Engineer: The target is the DUF1311 domain-containing protein from Luteibacter anthropi.

Target sequence: MWCKSISAVLLFTTILNSSVALAKQSSADRPAEIGLRLSYQECINASGGVNPAMRDCMSVEFAFQDERLNAVYKKLMGTLVAEEKQLLRNEERSWIRHKDAACSAGDEPGQTDEVTAYDCVVIETARRAQELEHRIGK

Starting binder: NKVEILKSLLEMFGKGEDVDEIIEIIKKLKKNSDDFPFIITLSAFKRNLIIPNEDDEEDKKIAYNEIEEHIKKFEKKQ

A model of the two together, with the target as the first chain:
């Protein structure tokens, strides 16, 4: 009796997760797909929603993703001819402006706005690193 | 204070000091801080130091202006 109830709850949870995933699938922004480490999600989960603990998780993951982006930018740059290097420089400047605009906490941020902005910076950095990594194989 | 540190680093860049020396200072500042807005600003600073073509003075002026704008945004939020 209890095993059947547990199985029904798991199926319901799986269906809900699939529906949320399908809604987000249009953006292809799943954490593992853009190279966010499992330790990031585990750190956020362990934080219990406590703002300083979440910021610590984000700082650690940002350090990783920032170094990842720096490394792939340098590698891609090394494969390009002069005209293409100049285009990539312009792209990276435009990306910095995009990240700043997309991840703004607004004029009068609350704690949730600040945490959302920090997570946005981590995600945008990981997404950009992945974009550049895909270009190296081309 | 952090704003004064950032302005001093920008002055070093504007005077043509070695970018690698500025980057090493930035790495130490990031490692020793738990202030995420400051860390993000330092990361944007570093990225704008490595973007320009080293042989192109106009490209370096663009980098200077971009860094200055990031410092102004950080200062506004203090």
């Amino acid at each position: 009796m209890w095993c059947k109830s547990i199985s029904a709850v798991l199926l319901f949870t799986t269906i809900l997760n699939s529906s949320v995933a399908l809604a987000k699938q249009s953006s292809a922004d799943r954490p593992a797909e853009i190279g966010l480490r499992l330790s990031y999600q585990e750190c956020i989960n362990a934080s219990g929603g406590v703002n300083p603990a979440m910021r610590d998780c984000m700082s650690v993951e940002f350090a990783f993703q920032d170094e990842r982006l720096n490394a792939v930018y340098k590698k891609l740059m090394g494969t390009l001819v002069a005209e293409e290097k100049q285009l990539l420089r312009n792209e990276e400047r435009s990306w910095i402006r995009h990240k700043d605009a997309a991840c703004s906490a607004g004029d009068e941020p609350g704690q949730t706005d600040e945490v959302t902005a920090y997570d946005c910076v981590v995600i945008e950095t990981a997404r950009r690193a992945q974009e550049l990594e895909h270009r190296i194989g081309k | 204070n952090k704003v004064e540190i950032l302005k001093s680093l920008l002055e070093m860049f504007g005077k043509g000091e070695d970018v690698d020396e500025i980057i090493e200072i930035i790495k130490k500042l990031k490692k020793n801080s738990d202030d995420f807005p400051f860390i993000i600003t330092l990361s944007a600073f570093k990225r704008n130091l490595i973007i320009p073509n080293e042989d192109d003075e106009e490209d370096k002026k663009i980098a200077y202006n971009e860094i200055e704008e990031h410092i102004k945004k950080f200062e506004k939020k203090q």

Analyst: All structures and binding outcomes here are model predictions, and experiments might show otherwise.

Engineer: Does p.Asn53Asp leave the binder's hold intact?

Analyst: Yes, and it improves predicted binding, so this design becomes the incumbent. Binder position 53 lies in a loop and rests against target Arg89 before and after. A negative charge plausibly suits that arginine, although no salt bridge forms here. Binder Lys73 also loses its salt bridge to target Asp100, so the contacts alone don't explain the gain.

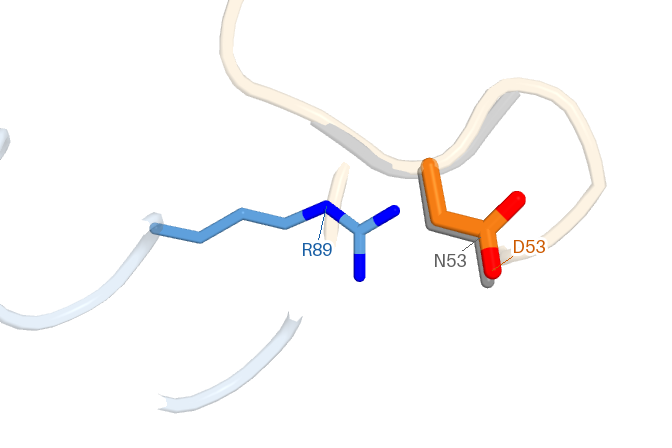
Close-up of p.Asn53Asp beside target Arg89, with the old side chain gray, the new one orange and target residues blue. In every panel, a dashed line is a polar contact in that particular model; the text goes by what most predictions agree on, which may be fewer bonds.

Engineer: Would dropping p.Arg47Tyr + p.Ile50Leu from the panel mean missing a better binder?

Analyst: No, predicted binding is about the same, and the incumbent stays. In the binder's third helix, Arg47 forms salt bridges with target Asp66 and Glu92. Tyrosine gives those up but hydrogen bonds to Asp66 and still lies against the target's Leu69, Trp95 and Ile96, which may compensate. Binder Leu50 meets target Asn70, as isoleucine does.

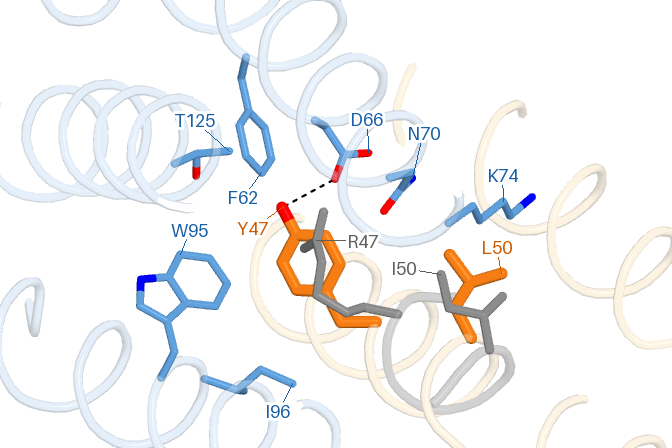
Close-up of p.Arg47Tyr + p.Ile50Leu with target residues including Asp66, Asn70, Trp95 and Ile96.

Engineer: Could p.Pro52Gly cost the binder some of its grip?

Analyst: No, the modelled grip stays much as before. Either residue in this binder loop only grazes target Arg89 and Arg93, so proline's rigidity seems dispensable.

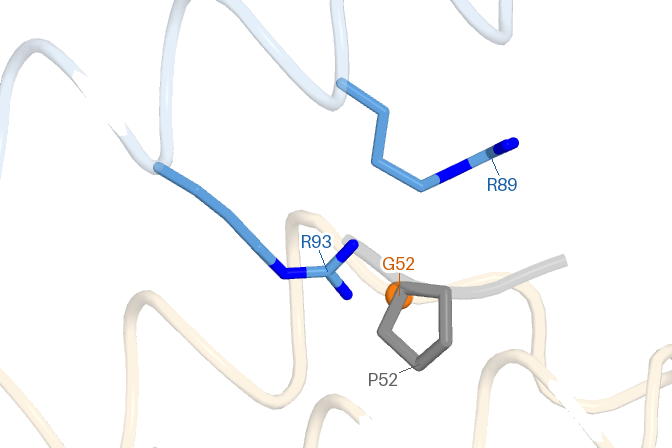
Close-up of p.Pro52Gly with target Arg89 and Arg93.

Engineer: What's the binding verdict on p.Asn48Gln?

Analyst: Indifferent: no real change is predicted. The longer side chain, on the binder's third helix, turns a glancing touch with target Ile96 into proper contact, but that isn't enough to displace the incumbent.

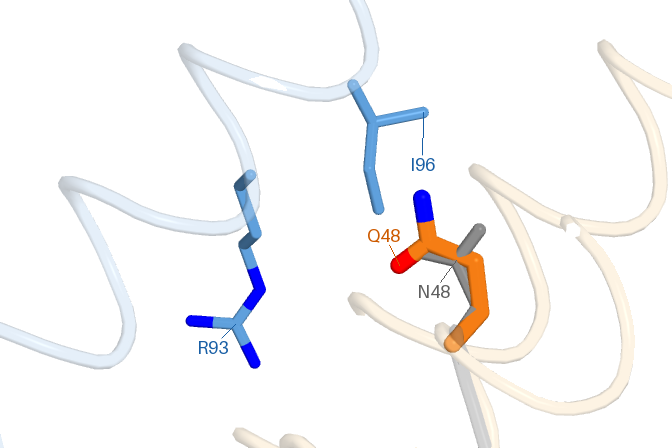
Close-up of p.Asn48Gln with target Arg93 and Ile96.

Engineer: Does p.Ala44Asn make this a better or a worse binder?

Analyst: A better one, by prediction, and it is carried forward. Ala44, in the binder's third helix, has no lasting contact with the target. Asparagine reaches target Ile96 and hydrogen bonds to Lys99 and Asp100. An amide can both donate and accept hydrogen bonds, which probably suits these oppositely charged neighbors. Binder Asp53 also gains a salt bridge to target Arg89, while binder His70 loses its hydrogen bond to target Asp100.

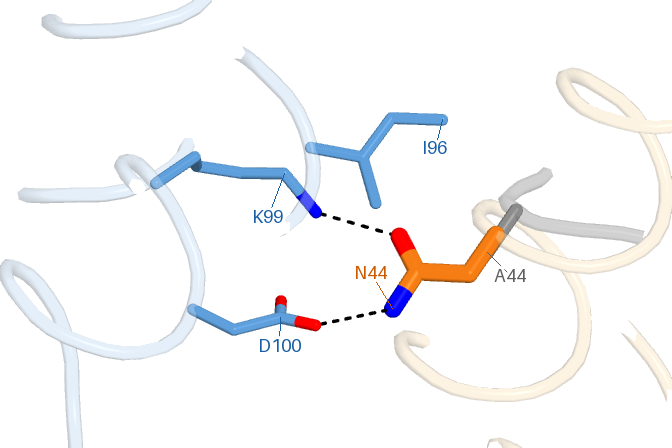
Close-up of p.Ala44Asn with target Ile96, Lys99 and Asp100.

Engineer: Does binding survive p.Ile40Asn intact?

Analyst: No, it severely impairs predicted binding, and the incumbent stays. Ile40, a turn earlier on the same binder helix, sits against target Phe62 and Val121. Asparagine abandons them to hydrogen bond with target Lys99 and Asp100. The binder shifts, and its Lys27 and Lys30 lose their salt bridges to target Glu67 and Asp66. The likely lesson is that new hydrogen bonds cannot replace hydrophobic contact here.

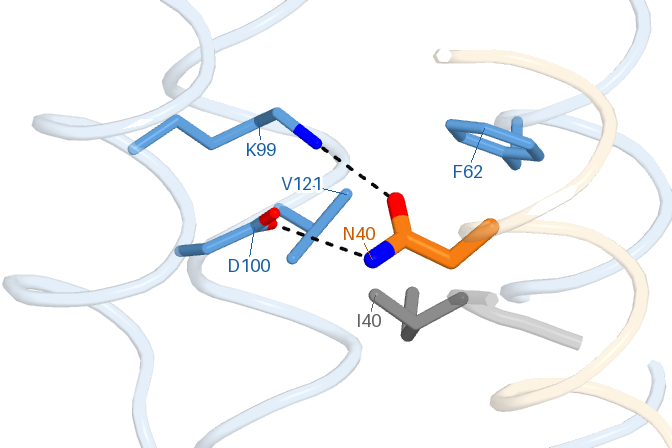
Close-up of p.Ile40Asn with target Phe62, Lys99, Asp100 and Val121.

Engineer: If I drop p.Ile40Phe + p.Lys46Gln, do I miss a better binder?

Analyst: Yes, keep it; it is predicted to bind better and becomes the incumbent. Binder Phe40 retains target Phe62 and Val121 and adds Tyr118, while binder Phe36 gains contact with target Arg55, Met58 and Ser59. Further along the binder helix, Gln46 surrenders lysine's salt bridges to target Asp66 and Glu67 and only brushes Asn70. A fuller fit against the aromatic patch is a plausible explanation, but neither substitution appears alone, so the credit belongs to the pair.

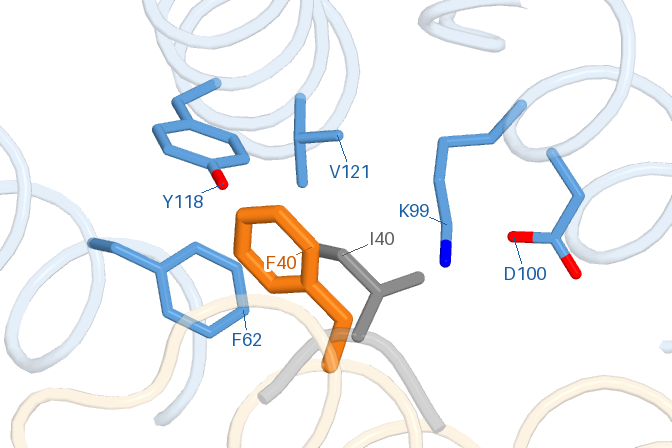
Close-up of p.Ile40Phe with target Phe62, Lys99, Asp100, Tyr118 and Val121.

Engineer: Might p.His70Asn loosen the binder's grip?

Analyst: No, the computed grip holds about steady. In the incumbent, His70 on the binder's fourth helix merely skims target Ile96 and Asp100, and asparagine skims only Asp100. There seems little to lose.

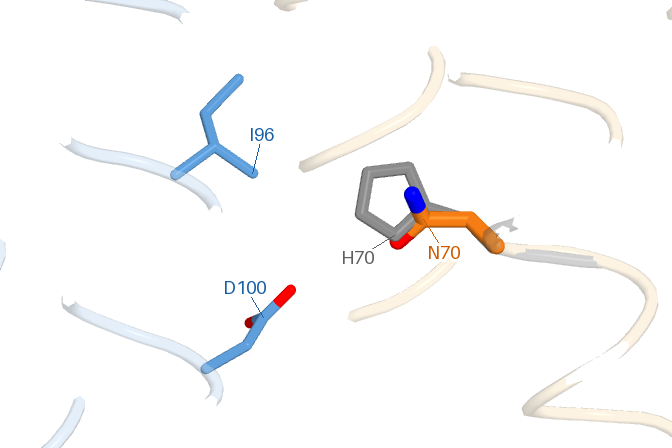
Close-up of p.His70Asn with target Ile96 and Asp100.

Engineer: And the verdict on p.Glu66Gln?

Analyst: Indifferent: predicted binding hardly moves. Glu66, also on the binder's fourth helix, forms a salt bridge with target Arg97, whereas neutral glutamine makes no stable contact. That bridge apparently contributes little, as is common when water competes for the charges.

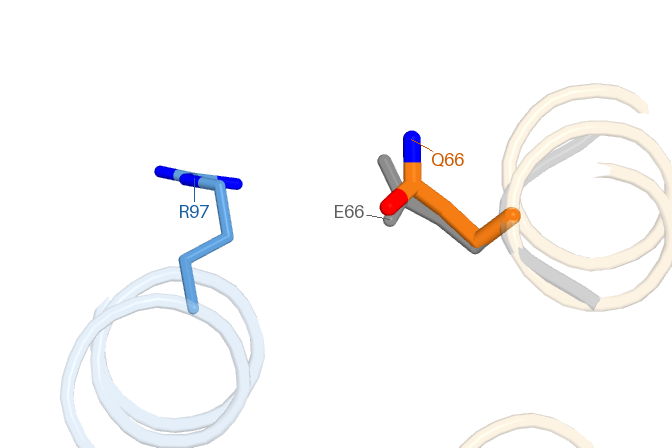
Close-up of p.Glu66Gln with target Arg97.

Engineer: Is the binder better or worse with p.Phe36Met + p.Ile50Ser?

Analyst: Neither; it stays comparable in the predictions. On the binder's third helix, Met36 covers the same target residues as phenylalanine: Arg55, Met58, Ser59 and Tyr118. Binder Ser50 gives up isoleucine's contact with target Asn70 and Lys74 and scarcely reaches Tyr73. Neither original side chain looks essential, though the two effects could offset each other.

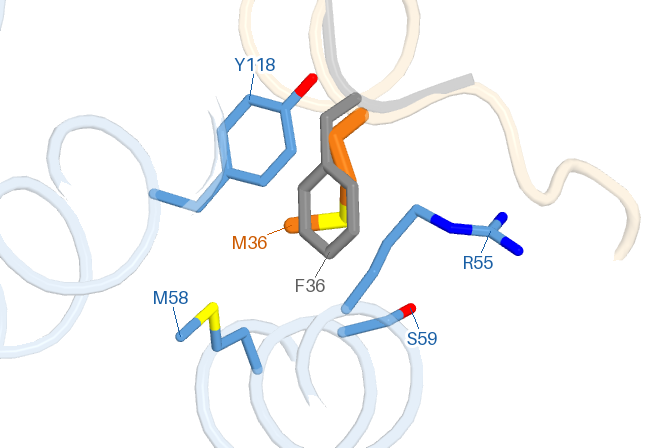
Close-up of p.Phe36Met with target Arg55, Met58, Ser59 and Tyr118.

Engineer: Does p.Phe36Asp leave binding intact?

Analyst: Yes, predicted binding is essentially untouched. Binder Asp36 loses target Met58 and Ser59, but stays against Tyr118 and Arg55 and forms a salt bridge with that arginine. Charge pairing may make up for the lost surface.

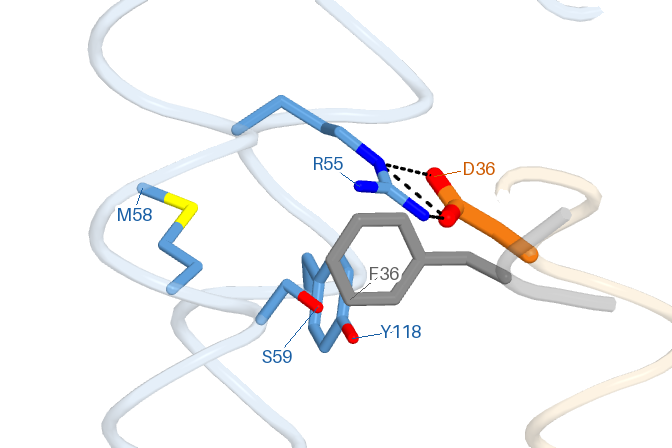
Close-up of p.Phe36Asp with target Arg55, Met58, Ser59 and Tyr118.

Engineer: Would leaving out p.Lys30Glu + p.Phe40Tyr mean missing a better binder?

Analyst: No, drop it; predicted binding declines. On the binder's second helix, Glu30 replaces a salt bridge to target Asp66 with a negative charge close to that same acid. Binder Tyr40 keeps target Val121 but leaves Phe62 and Tyr118 for Lys99 and Asp100, hydrogen bonding to the latter, while binder Asn44 loses its own bond to Asp100. Repulsion, the displaced ring or both could be responsible.

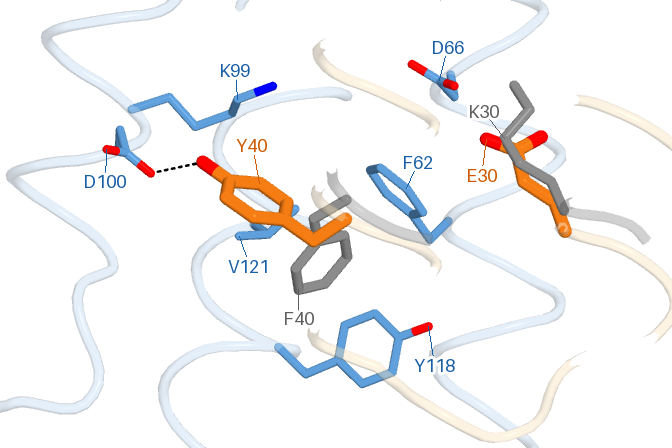
Close-up of p.Lys30Glu + p.Phe40Tyr with target Phe62, Asp66, Lys99, Asp100, Tyr118 and Val121.

Engineer: Could p.Ile50Leu on its own cost some grip?

Analyst: No, the predicted grip is about what it was. The incumbent's Ile50 lies against target Asn70, Tyr73 and Lys74. Leucine, equal in size but branched differently, loses only Tyr73, which seems to matter little.

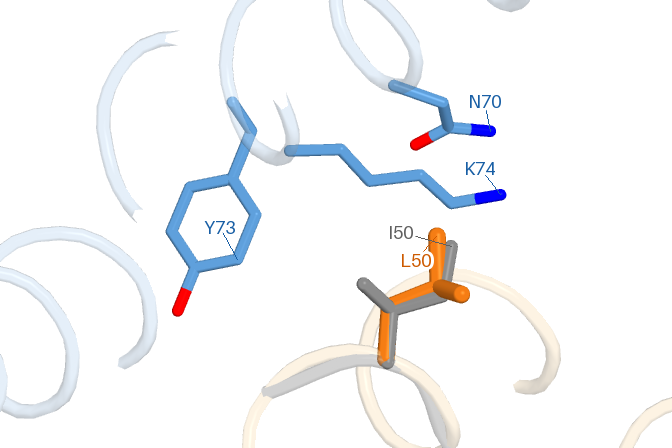
Close-up of p.Ile50Leu with target Asn70, Tyr73 and Lys74.

Engineer: What's the verdict on p.Ile50Met?

Analyst: Indifferent: no real change in computed binding. Binder Met50 keeps only target Asn70, while binder Arg47 gains a salt bridge to target Glu92. Together with leucine and serine, this suggests that a close fit at position 50 is optional.

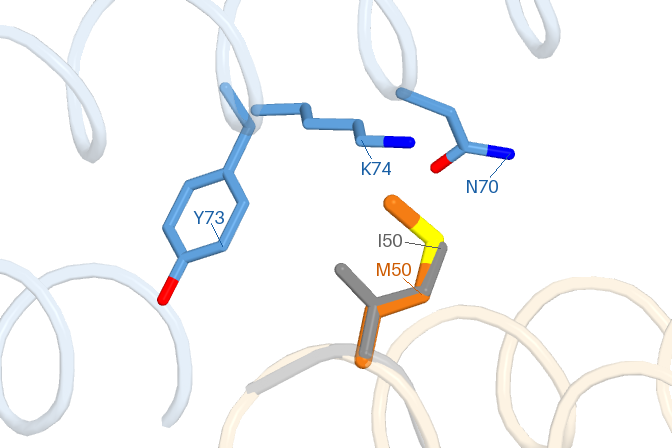
Close-up of p.Ile50Met with target Asn70, Tyr73 and Lys74.

Engineer: Does p.Lys27Tyr + p.Lys77Arg give a better or a worse binder?

Analyst: Neither; the prediction is comparable. Lys27, on the binder's second helix, has only slight contact with target Glu67, as does Lys77, on its fourth, with target Gly106. Neither replacement engages the target steadily, so both positions look peripheral.

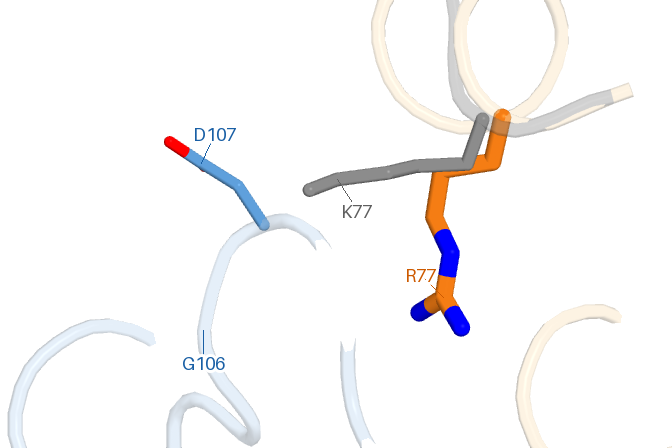
Close-up of p.Lys77Arg with target Gly106 and Asp107.

Engineer: Does p.Arg47Phe leave the interaction intact?

Analyst: No, predicted binding falls sharply. Binder Arg47 forms a salt bridge with target Asp66, hydrogen bonds to its backbone and to Asn70, and lies along Leu69, Glu92, Trp95 and Ile96. With phenylalanine, the binder adopts a different pose, in which residue 47 has no consistent contact. Tyrosine earlier retained a hydrogen bond to target Asp66, so leaving that acid without a partner at 47 may be the trouble in this setting.

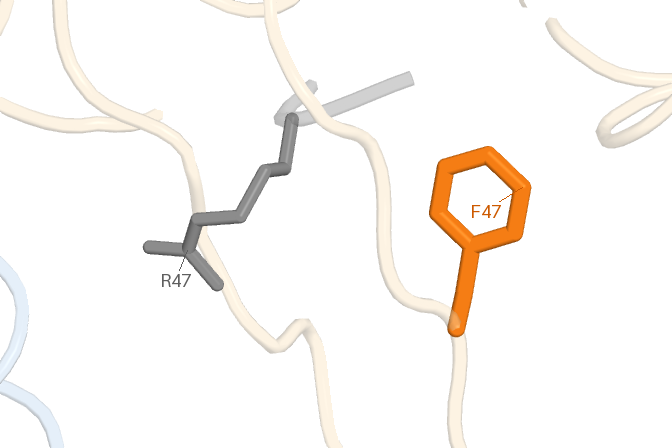
Close-up of p.Arg47Phe, with the old binder laid onto the new pose and no target residue near enough to draw.

Engineer: If p.Pro52Lys comes off the panel, do I lose a better binder?

Analyst: No, it is expected to bind about the same. Like proline and glycine, lysine in this binder loop makes only marginal contact with target Arg89 and Arg93, perhaps too little for the like charges to matter.

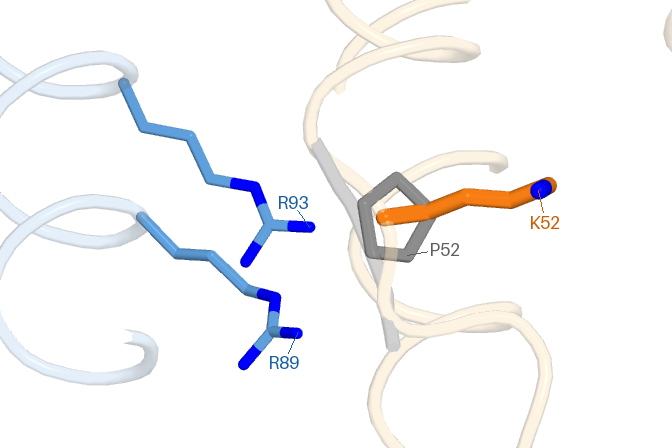
Close-up of p.Pro52Lys with target Arg89 and Arg93.

Engineer: Could p.Lys30Arg + p.Ile50Lys cost the binder some grip?

Analyst: Yes, the modelled grip loosens, and the incumbent stays. Binder Arg30 remains positive but trades the salt bridge with target Asp66 for contact with Phe62, which binder Ile39 no longer touches. Binder Lys50 keeps target Asn70 but loses Tyr73 and Lys74. Methionine loses those too without harm, which casts suspicion on position 30, but a new positive charge near target Lys74 could also hurt.

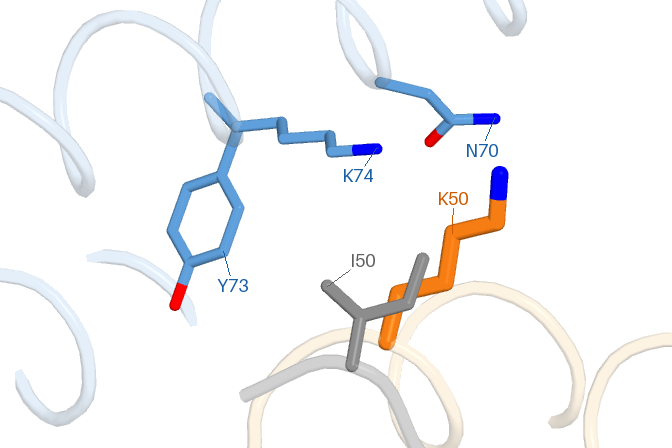
Close-up of p.Ile50Lys with target Asn70, Tyr73 and Lys74.

Engineer: What's the binding verdict on p.Ser43Ala + p.Arg47Phe?

Analyst: Indifferent: no real predicted change from the incumbent. Binder Ala43, a helical turn from 47, keeps serine's contact with target Phe62 but loses its hydrogen bond to Asp66. Binder Phe47 now nestles against target Leu69, Tyr73, Glu92, Trp95 and Ile96. Since p.Arg47Phe alone fares far worse, alanine rescues it in the predictions, and a polar group at 47 is not indispensable. The contacts don't establish how the rescue works.

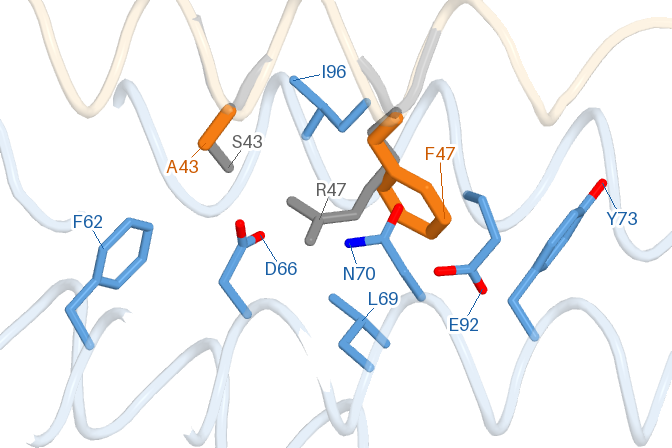
Close-up of p.Ser43Ala + p.Arg47Phe with target Phe62, Asp66, Leu69, Asn70, Tyr73, Glu92 and Ile96.

Engineer: Which design is best overall?

Analyst: The incumbent carrying p.Ile40Phe + p.Ala44Asn + p.Lys46Gln + p.Asn53Asp. It is predicted to bind far better than the starting design, and its interface is modelled with confidence.

Final binder: NKVEILKSLLEMFGKGEDVDEIIEIIKKLKKNSDDFPFIFTLSNFQRNLIIPDEDDEEDKKIAYNEIEEHIKKFEKKQ

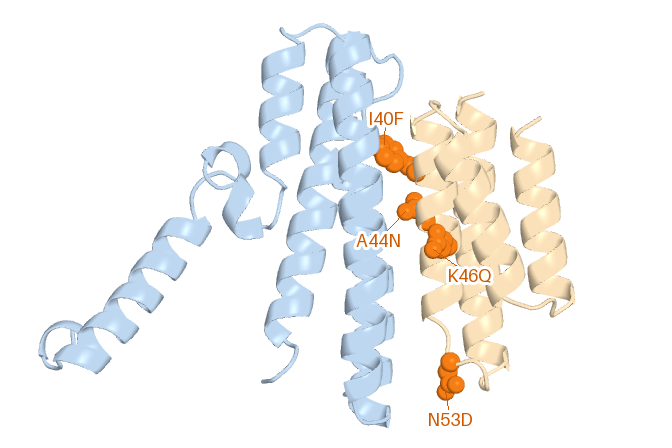
The whole final complex, with the target pale blue, the binder pale orange and side chains that differ from the start as orange spheres.

Engineer: So what does this target want from a binder?

Analyst: The predictions favor an interface centered on the binder's third helix. Position 40 wants a hydrophobic side chain against target Phe62, Tyr118 and Val121; the best design has phenylalanine there, introduced with Gln46. Binder position 44 benefits from asparagine, which bonds to target Lys99 and Asp100. Binder position 47 suits arginine, combining polar bonds to target Asp66 and Asn70 with contact along Leu69, Trp95 and Ile96, though rings are tolerated in some combinations. Beyond that helix, the predictions favor the binder's Asp53 beside target Arg89 and, less certainly, its Lys30 opposite target Asp66.

Binder positions 27, 36, 48, 50, 52, 66, 70 and 77 each accept at least one substitution with little predicted effect. The clearest things to avoid are asparagine at 40 and phenylalanine at 47 while Ser43 remains. Glutamate or arginine at 30, tyrosine at 40 and lysine at 50 also deserve caution, although each appears only in a pair with weaker predicted binding.